# Reading a nanobody's interface with ClpS

The target is the bacterial ATP-dependent Clp protease adapter protein ClpS.

Target sequence: MSDDIPSEDGESGLTVQEARPKLRHPPRFKVLLLNDDYTPMDFVVEVLEGFFGMNREKATQVMLQVHTRGVGVCGVYTKDIAETKVAQVNDYARTNQHPLMCTMEEA

Starting nanobody, numbered sequentially along the chain: QLQLVESGGGLVQAGGSMRLSCAASRNIEGYIMGWHRQAPGKQRELVAKILRDYAFYADSVKGRFTISRDNTKNTVYLQMNSLKVEDTAVYYCAAFDYRGNERYWGQGTQVTVSS

Here is the predicted structure of the unmutated complex.
Amino acid sequence: MSDDIPSEDGESGLTVQEARPKLRHPPRFKVLLLNDDYTPMDFVVEVLEGFFGMNREKATQVMLQVHTRGVGVCGVYTKDIAETKVAQVNDYARTNQHPLMCTMEEA
Amino acid sequence: QLQLVESGGGLVQAGGSMRLSCAASRNIEGYIMGWHRQAPGKQRELVAKILRDYAFYADSVKGRFTISRDNTKNTVYLQMNSLKVEDTAVYYCAAFDYRGNERYWGQGTQVTVSS
Repeated sequence: MSDDIPSEDGESGLTVQEARPKLRHPPRFKVLLLNDDYTPMDFVVEVLEGFFGMNREKATQVMLQVHTRGVGVCGVYTKDIAETKVAQVNDYARTNQHPLMCTMEEA
Repeated sequence: QLQLVESGGGLVQAGGSMRLSCAASRNIEGYIMGWHRQAPGKQRELVAKILRDYAFYADSVKGRFTISRDNTKNTVYLQMNSLKVEDTAVYYCAAFDYRGNERYWGQGTQVTVSS
């Protein structure tokens, strides 16, 4: 809610299209871990703890969701942060020679 | 529901190259696409998979095989270079719909590498 607006005459007239475009709140993105038959469960827990700040109990819960549901939500972030998390996790998994895949989708 | 049809297999001499294609019956953008293979008497093994720009390769094929996809053609490819007799197998295209926890398989295409 904007502050008090004393007058809208000259300022709201035929000025250039207002610099306030029709912005929605920037979309948020879920970062997802995807199940596979090869990545050890304890590696998935390590990823959740290390990249997403989960404690062991929460990380284990999310790992079990990945295992049983095929996908687990690691967190919700702005686009740039989500992209960074996805890249970091995928690179880490590859360095450790695991096929674990991380992706993102709009929340 | 998703149908996958492999093509491009056949007989090739060791050291040669071959490109497999997998045509999907609908948009594959949201799927993990991959190739598996099964040699006689062995269990089916993952060869490569791809989701968006992220790919994984089994150690036995790294540097020789390249997976790629063309979402506009609903097709995934496996470029196989420097083929070895040990690469002889039936190659299967696979798609994983992680949202539905569902996996789809093609019927397979034979690749035979002769010395």

Every structure and binding outcome here comes from computation rather than experiment.

## 1. Phe56Met/Arg99Gln

Is there any binding penalty from Phe56Met/Arg99Gln? Yes, a large one is predicted, so the starting design remains the incumbent, the best so far. In that design, the binder's Phe56 in CDR2 rests against target His98 and Pro99, while its Arg99 in CDR3 forms a salt bridge with target Glu105. The variant gives up both the ring and the charge and cannot be placed reliably on ClpS. Either loss could be responsible.

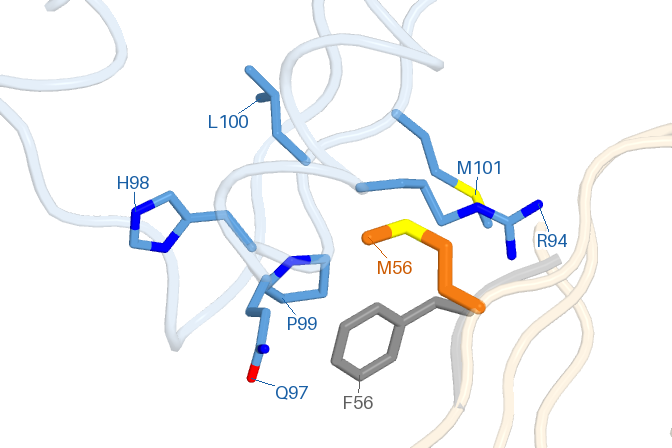
Phe56Met is laid onto the earlier design's pose near target His98 and Pro99, with the old side chain gray, the new one orange and target residues blue. Here and below, any dashes link polar atoms that lie close in one sampled model; the text follows the consensus of the predictions, so the two can differ.

## 2. Ala55Thr

What does Ala55Thr mean for target engagement? Stronger engagement is predicted, and this variant becomes the incumbent. With either residue, this CDR2 position makes a backbone hydrogen bond to target Arg94. Threonine adds a hydroxyl and a methyl group but no new partner, so the contacts leave the gain unexplained.

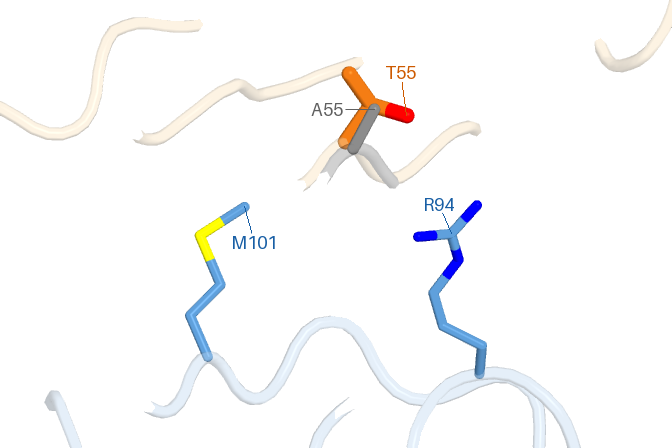
Ala55Thr is shown beside target Arg94 and Met101.

## 3. Thr55Glu/Arg99Ser

True or false: relative to the incumbent, Thr55Glu/Arg99Ser would favor binding? False; the pair is predicted to disfavor it and is dropped. Binder Glu55 keeps the backbone hydrogen bond to target Arg94, but the short, neutral Ser99 finds no lasting partner where arginine pairs with target Glu105. The missing salt bridge is a plausible cause, though Glu55 may contribute.

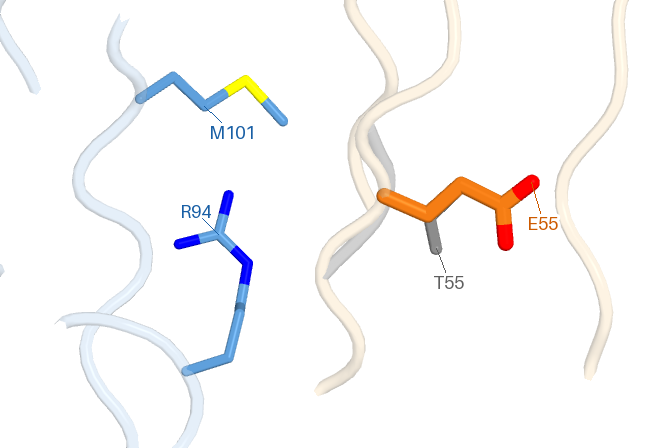
Thr55Glu is shown beside target Arg94 and Met101.

## 4. Tyr98Val

Should Tyr98Val go into an affinity-maturation round? No; it is expected to undermine binding severely. The binder's Tyr98, in CDR3, lies against the hydrophobic target residues Leu34 and Val71. With valine, no dependable binding arrangement emerges. Valine is also hydrophobic, which suggests that this patch needs the reach or flat face of the ring.

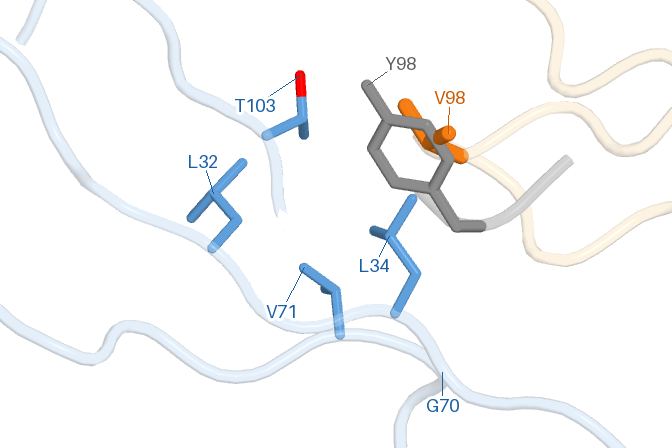
Tyr98Val appears with target Leu34 and Val71.

## 5. Tyr98Glu/Asn101His

How would Tyr98Glu/Asn101His alter engagement? It greatly weakens modelled engagement, and the incumbent stays. In the incumbent's CDR3, Asn101 hydrogen-bonds to the backbone of target Thr68 and touches target Arg69 and Gly70. The variant's position on ClpS is uncertain. A carboxylate probably suits the target's Leu34 and Val71 poorly, but the bulkier histidine may also interfere.

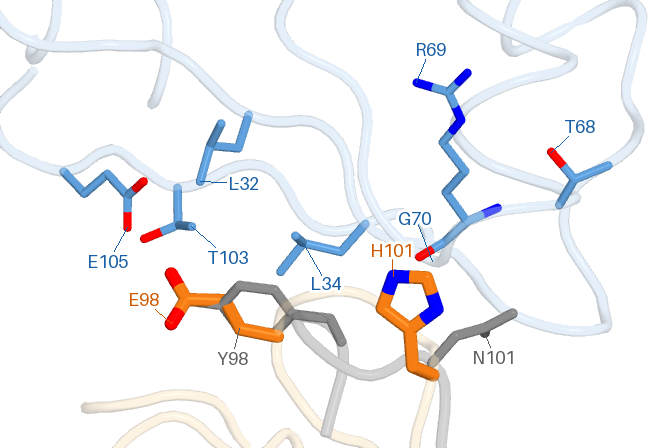
Tyr98Glu/Asn101His is overlaid on the earlier pose near target Leu34, Thr68, Arg69 and Gly70.

## 6. Tyr54Asp

Does Tyr54Asp tend to improve or spoil binding? It is predicted to improve it, and joins Thr55 in the new incumbent. Tyrosine at this CDR2 position simply leans on target Asn90. Aspartate keeps that contact, adds a hydrogen bond to it and forms a salt bridge with target Arg94, while binder Arg103 loses its bridge to target Asp37. A small acid seems to fit these polar neighbors, although the gain cannot be assigned to any single interaction.

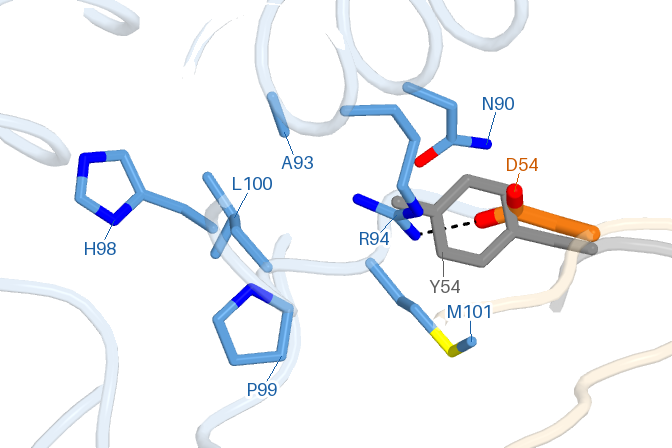
Tyr54Asp is drawn with target Asn90 and Arg94.

## 7. Tyr98Thr

Does Tyr98Thr carry any binding penalty? Yes, the computed penalty is heavy, and tyrosine stays. Without the ring against target Leu34 and Val71, the nanobody has no convincing placement. Threonine is short and branched like valine, so both probably fail to cover the patch, with or without a hydroxyl.

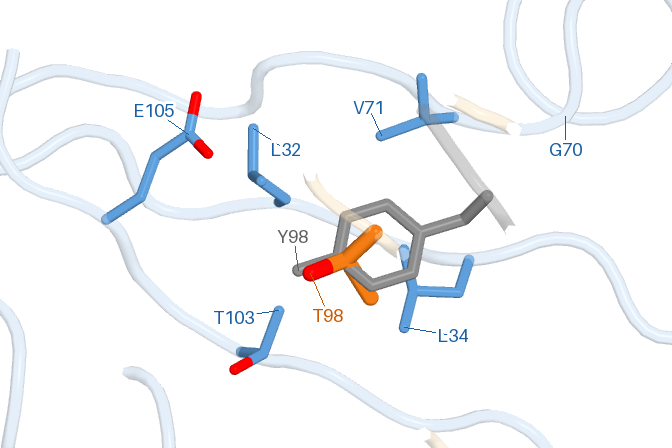
Tyr98Thr appears with target Leu34, Val71 and Glu105.

## 8. Gly30Arg/Tyr31Leu

What consequence would you expect from Gly30Arg/Tyr31Leu? The prediction is stronger engagement, so both changes enter the incumbent. Neither CDR1 position holds a steady contact with ClpS before or after. The differences arise in the binder's CDR3: Phe96 now meets target Gly70, Tyr98 touches and hydrogen-bonds to target Glu105, and Asn101 leaves target Gly70. CDR1 may be influencing how the neighboring loop sits, but neither change can be credited alone.

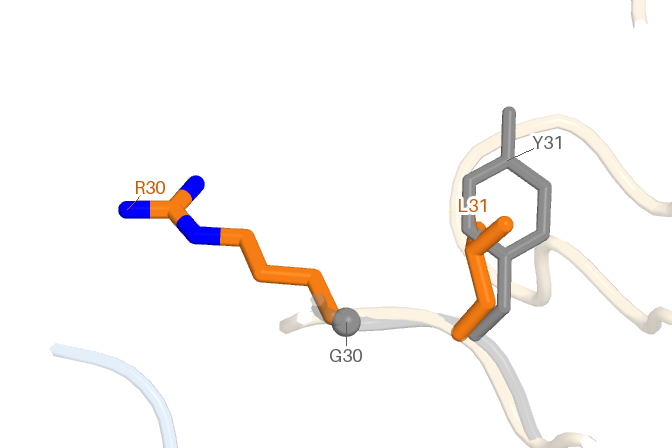
Gly30Arg/Tyr31Leu is shown with no target residue near enough to draw.

## 9. Asp54Thr/Asn101Asp

True or false: Asp54Thr/Asn101Asp would favor binding compared with the incumbent? False; predicted binding weakens, and neither change is kept. Binder Thr54 still hydrogen-bonds to target Asn90 and now touches target Met101, but loses the salt bridge to target Arg94. Binder Asp101 remains against target Arg69 without forming a salt bridge, despite their opposite charges. The cost could come from either position.

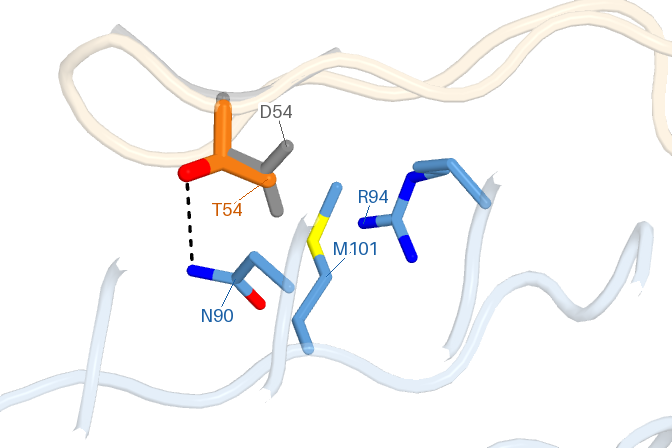
Asp54Thr is drawn with target Asn90, Arg94 and Met101.

## 10. Asp54Gln

Does Asp54Gln belong in an affinity-maturation round? It is optional; computed binding is about the same, and Asp54 stays. Glutamine touches target Asn90 but gives up the hydrogen bond there and the salt bridge to target Arg94, which also loses its backbone bond with binder Thr55. Binder Leu51 and Phe96 gain contacts with target Met101 and Asn35, respectively, which may compensate. The salt bridge therefore looks dispensable.

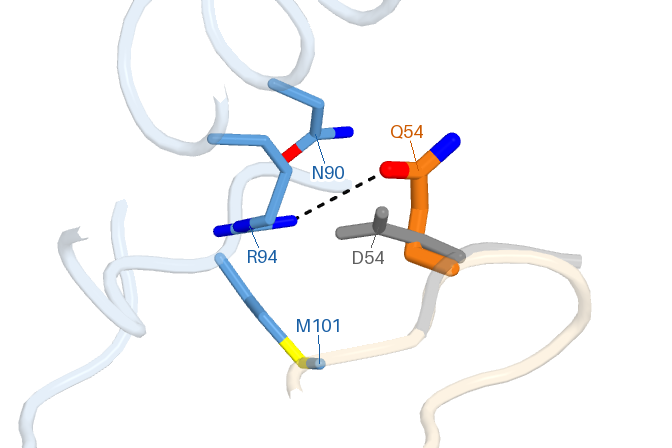
Asp54Gln is shown among target Asn90, Arg94 and Met101.

## 11. Leu51Phe/Tyr98Phe

How would Leu51Phe/Tyr98Phe affect the binder's hold on ClpS? It weakens the predicted hold, so the incumbent stands. In CDR2, Leu51 touches target Thr103, and phenylalanine also reaches target Leu34 and Met101. Binder Arg52, Asp54 and Phe96 gain contacts too, but binder Ile32 loses target Met101. Phe98 still covers target Leu34 and Val71 but, lacking the hydroxyl, lets go of target Glu105. That lost hydrogen bond or crowding at position 51 may outweigh the added packing.

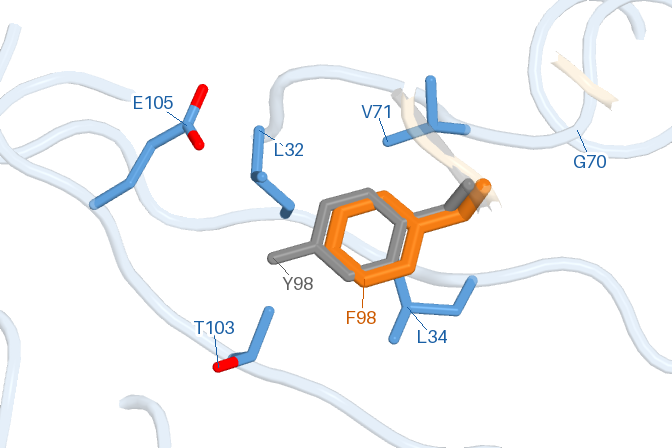
Tyr98Phe appears with target Leu34, Val71 and Glu105.

## 12. Phe56Glu

Is Phe56Glu likely to improve or spoil binding? It is predicted to spoil it badly and is set aside. The incumbent's Phe56 lies across target Arg94, His98 and Pro99. Glutamate keeps Pro99 and forms a salt bridge with Arg94, but loses His98. Meanwhile, binder Asp54 loses its own bridge to Arg94 and its packing against target Asn90. The new acid seems merely to take over a neighbor's partner while sacrificing a broad aromatic surface.

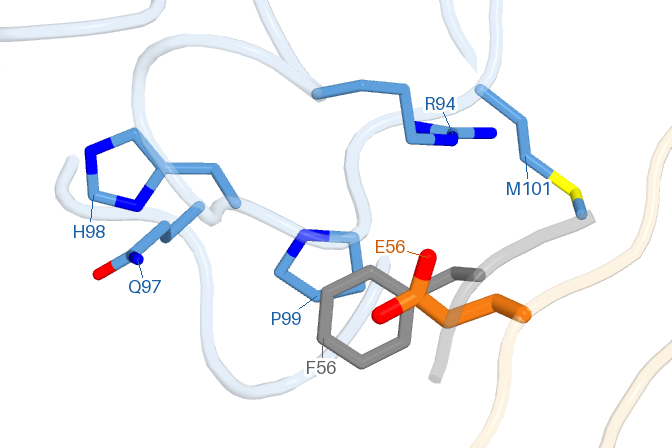
Phe56Glu is drawn with target Arg94, His98 and Pro99.

## 13. Tyr98Arg/Arg103Tyr

Is any binding lost with Tyr98Arg/Arg103Tyr? Yes, a great deal according to the prediction, and the pair is discarded. In the incumbent's CDR3, Tyr98 engages target Leu34, Val71 and Glu105, and Arg103 is again paired with target Asp37. Swapping the two side chains leaves no trustworthy model of the complex. It probably puts a charge against a hydrophobic patch while removing one that has a partner.

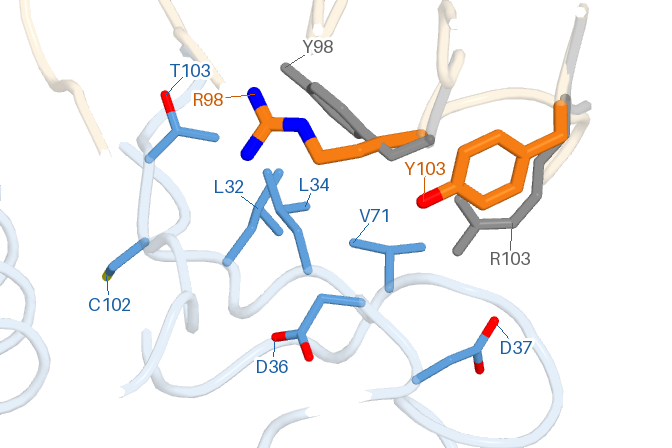
Tyr98Arg/Arg103Tyr is overlaid on the earlier pose near target Leu34, Asp37 and Val71.

## 14. Asp54Trp

What follows from Asp54Trp for target engagement? Essentially no difference is predicted, so aspartate remains. Tryptophan trades the hydrogen bond and salt bridge for packing against target Val86, Ala87 and Asn90, and binder Leu51 picks up target Met101. Nonpolar contact apparently can stand in for polar bonds along this target helix.

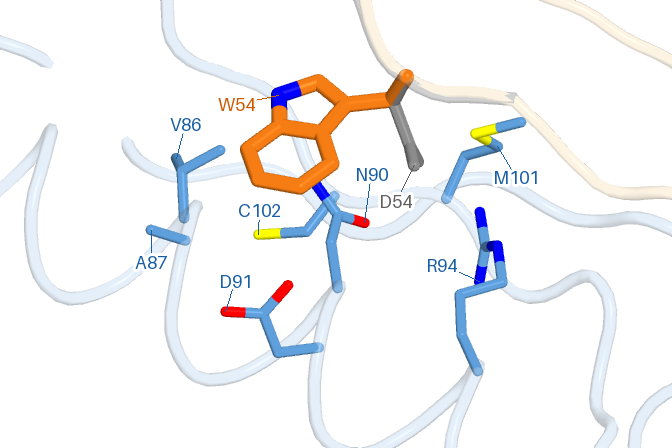
Asp54Trp is shown beside target Val86, Ala87, Asn90 and Arg94.

## 15. Asn101Ile

True or false: relative to the incumbent, Asn101Ile would favor binding? False; it is expected to disfavor binding, and asparagine stays. Isoleucine keeps the contact with target Arg69 and adds target Val71, but binder Tyr98 loses Val71. The new side chain may be competing with the tyrosine for the same hydrophobic surface.

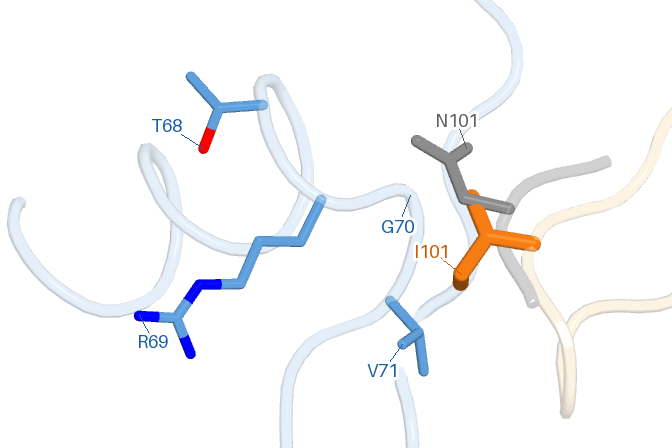
Asn101Ile appears with target Arg69 and Val71.

## 16. Phe56Gln/Arg103Asn

Should Phe56Gln/Arg103Asn be taken into affinity maturation? No; it sharply undermines predicted binding. Neutral amides replace both the ring that covers target Arg94, His98 and Pro99 and the charge that pairs with target Asp37, and the variant cannot be positioned with confidence. Phe56Glu suggests that losing the ring could be enough, but the two effects are not separated here.

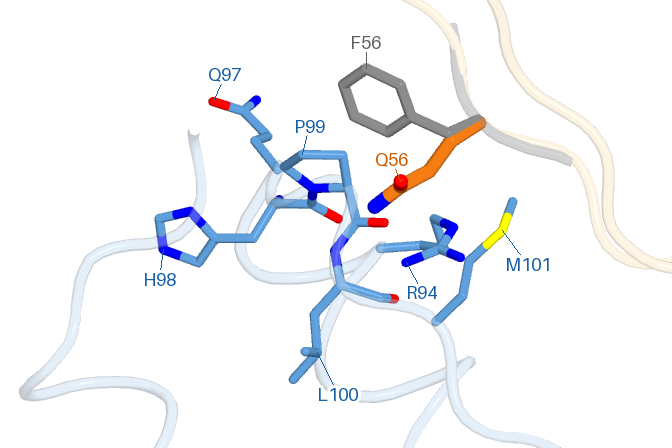
Phe56Gln is laid onto the earlier pose near target Arg94, His98 and Pro99.

## 17. Phe96Ser/Tyr98His

How does engagement respond to Phe96Ser/Tyr98His? Modelled engagement becomes far weaker, and the incumbent is retained. Binder Ser96 lacks phenylalanine's contact with target Gly70. Binder His98 only grazes target Leu34 and Gly70, whereas tyrosine holds Leu34, Val71 and Glu105. Binder Ile32 and Asn101 also lose target Met101 and Arg69, respectively, suggesting that two smaller, more polar CDR3 residues loosen the wider interface.

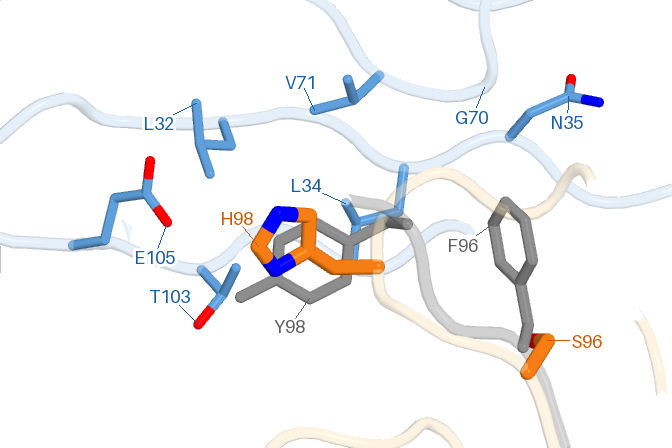
Phe96Ser/Tyr98His is drawn with target Leu34, Gly70, Val71 and Glu105.

## What ClpS wants from a binder

The best design overall is variant 8, which carries Gly30Arg/Tyr31Leu/Tyr54Asp/Ala55Thr. It is predicted to bind far better than the start, with a confidently modelled interface.

Its sequence is: QLQLVESGGGLVQAGGSMRLSCAASRNIERLIMGWHRQAPGKQRELVAKILRDDTFYADSVKGRFTISRDNTKNTVYLQMNSLKVEDTAVYYCAAFDYRGNERYWGQGTQVTVSS

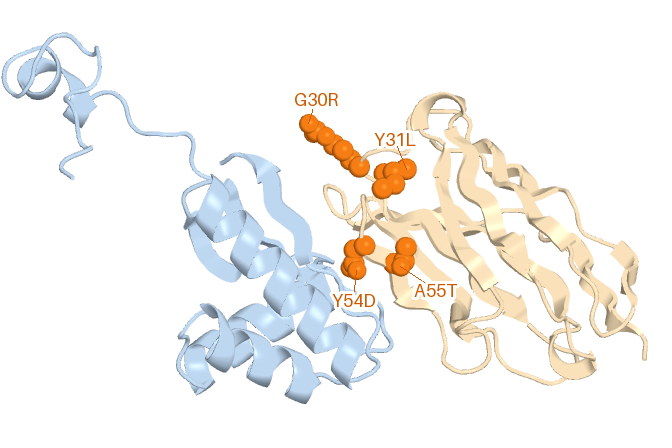
The final complex shows ClpS in pale blue and the nanobody in pale orange, with side chains that differ from the start as orange spheres.

Above all, the predictions favor two aromatic anchors on the binder. Tyr98 covers target Leu34 and Val71 while hydrogen-bonding to Glu105, and Phe56 lies across target Arg94, His98 and Pro99. Every variant that replaces either ranks lower, usually by a wide margin.

Around them, the favored design pairs binder Arg99 and Arg103 with target Glu105 and Asp37, and sets binder Leu51 and Phe96 against target Thr103 and Gly70, though none of these four is changed alone. Asparagine is preferred over isoleucine at binder position 101, beside target Arg69. Binder Ile32, Leu46 and Lys49 add contacts across target Leu34, Tyr38, Pro99 and Met101, but their alternatives are untested.

Binder position 54 is more tolerant: aspartate outranks tyrosine, and glutamine and tryptophan do about as well as aspartate. Thr55 and the Arg30/Leu31 pair are favored without gaining contacts of their own.

The predictions argue against short side chains at binder position 98, an acid at position 56, and new contacts that displace those of an aromatic anchor.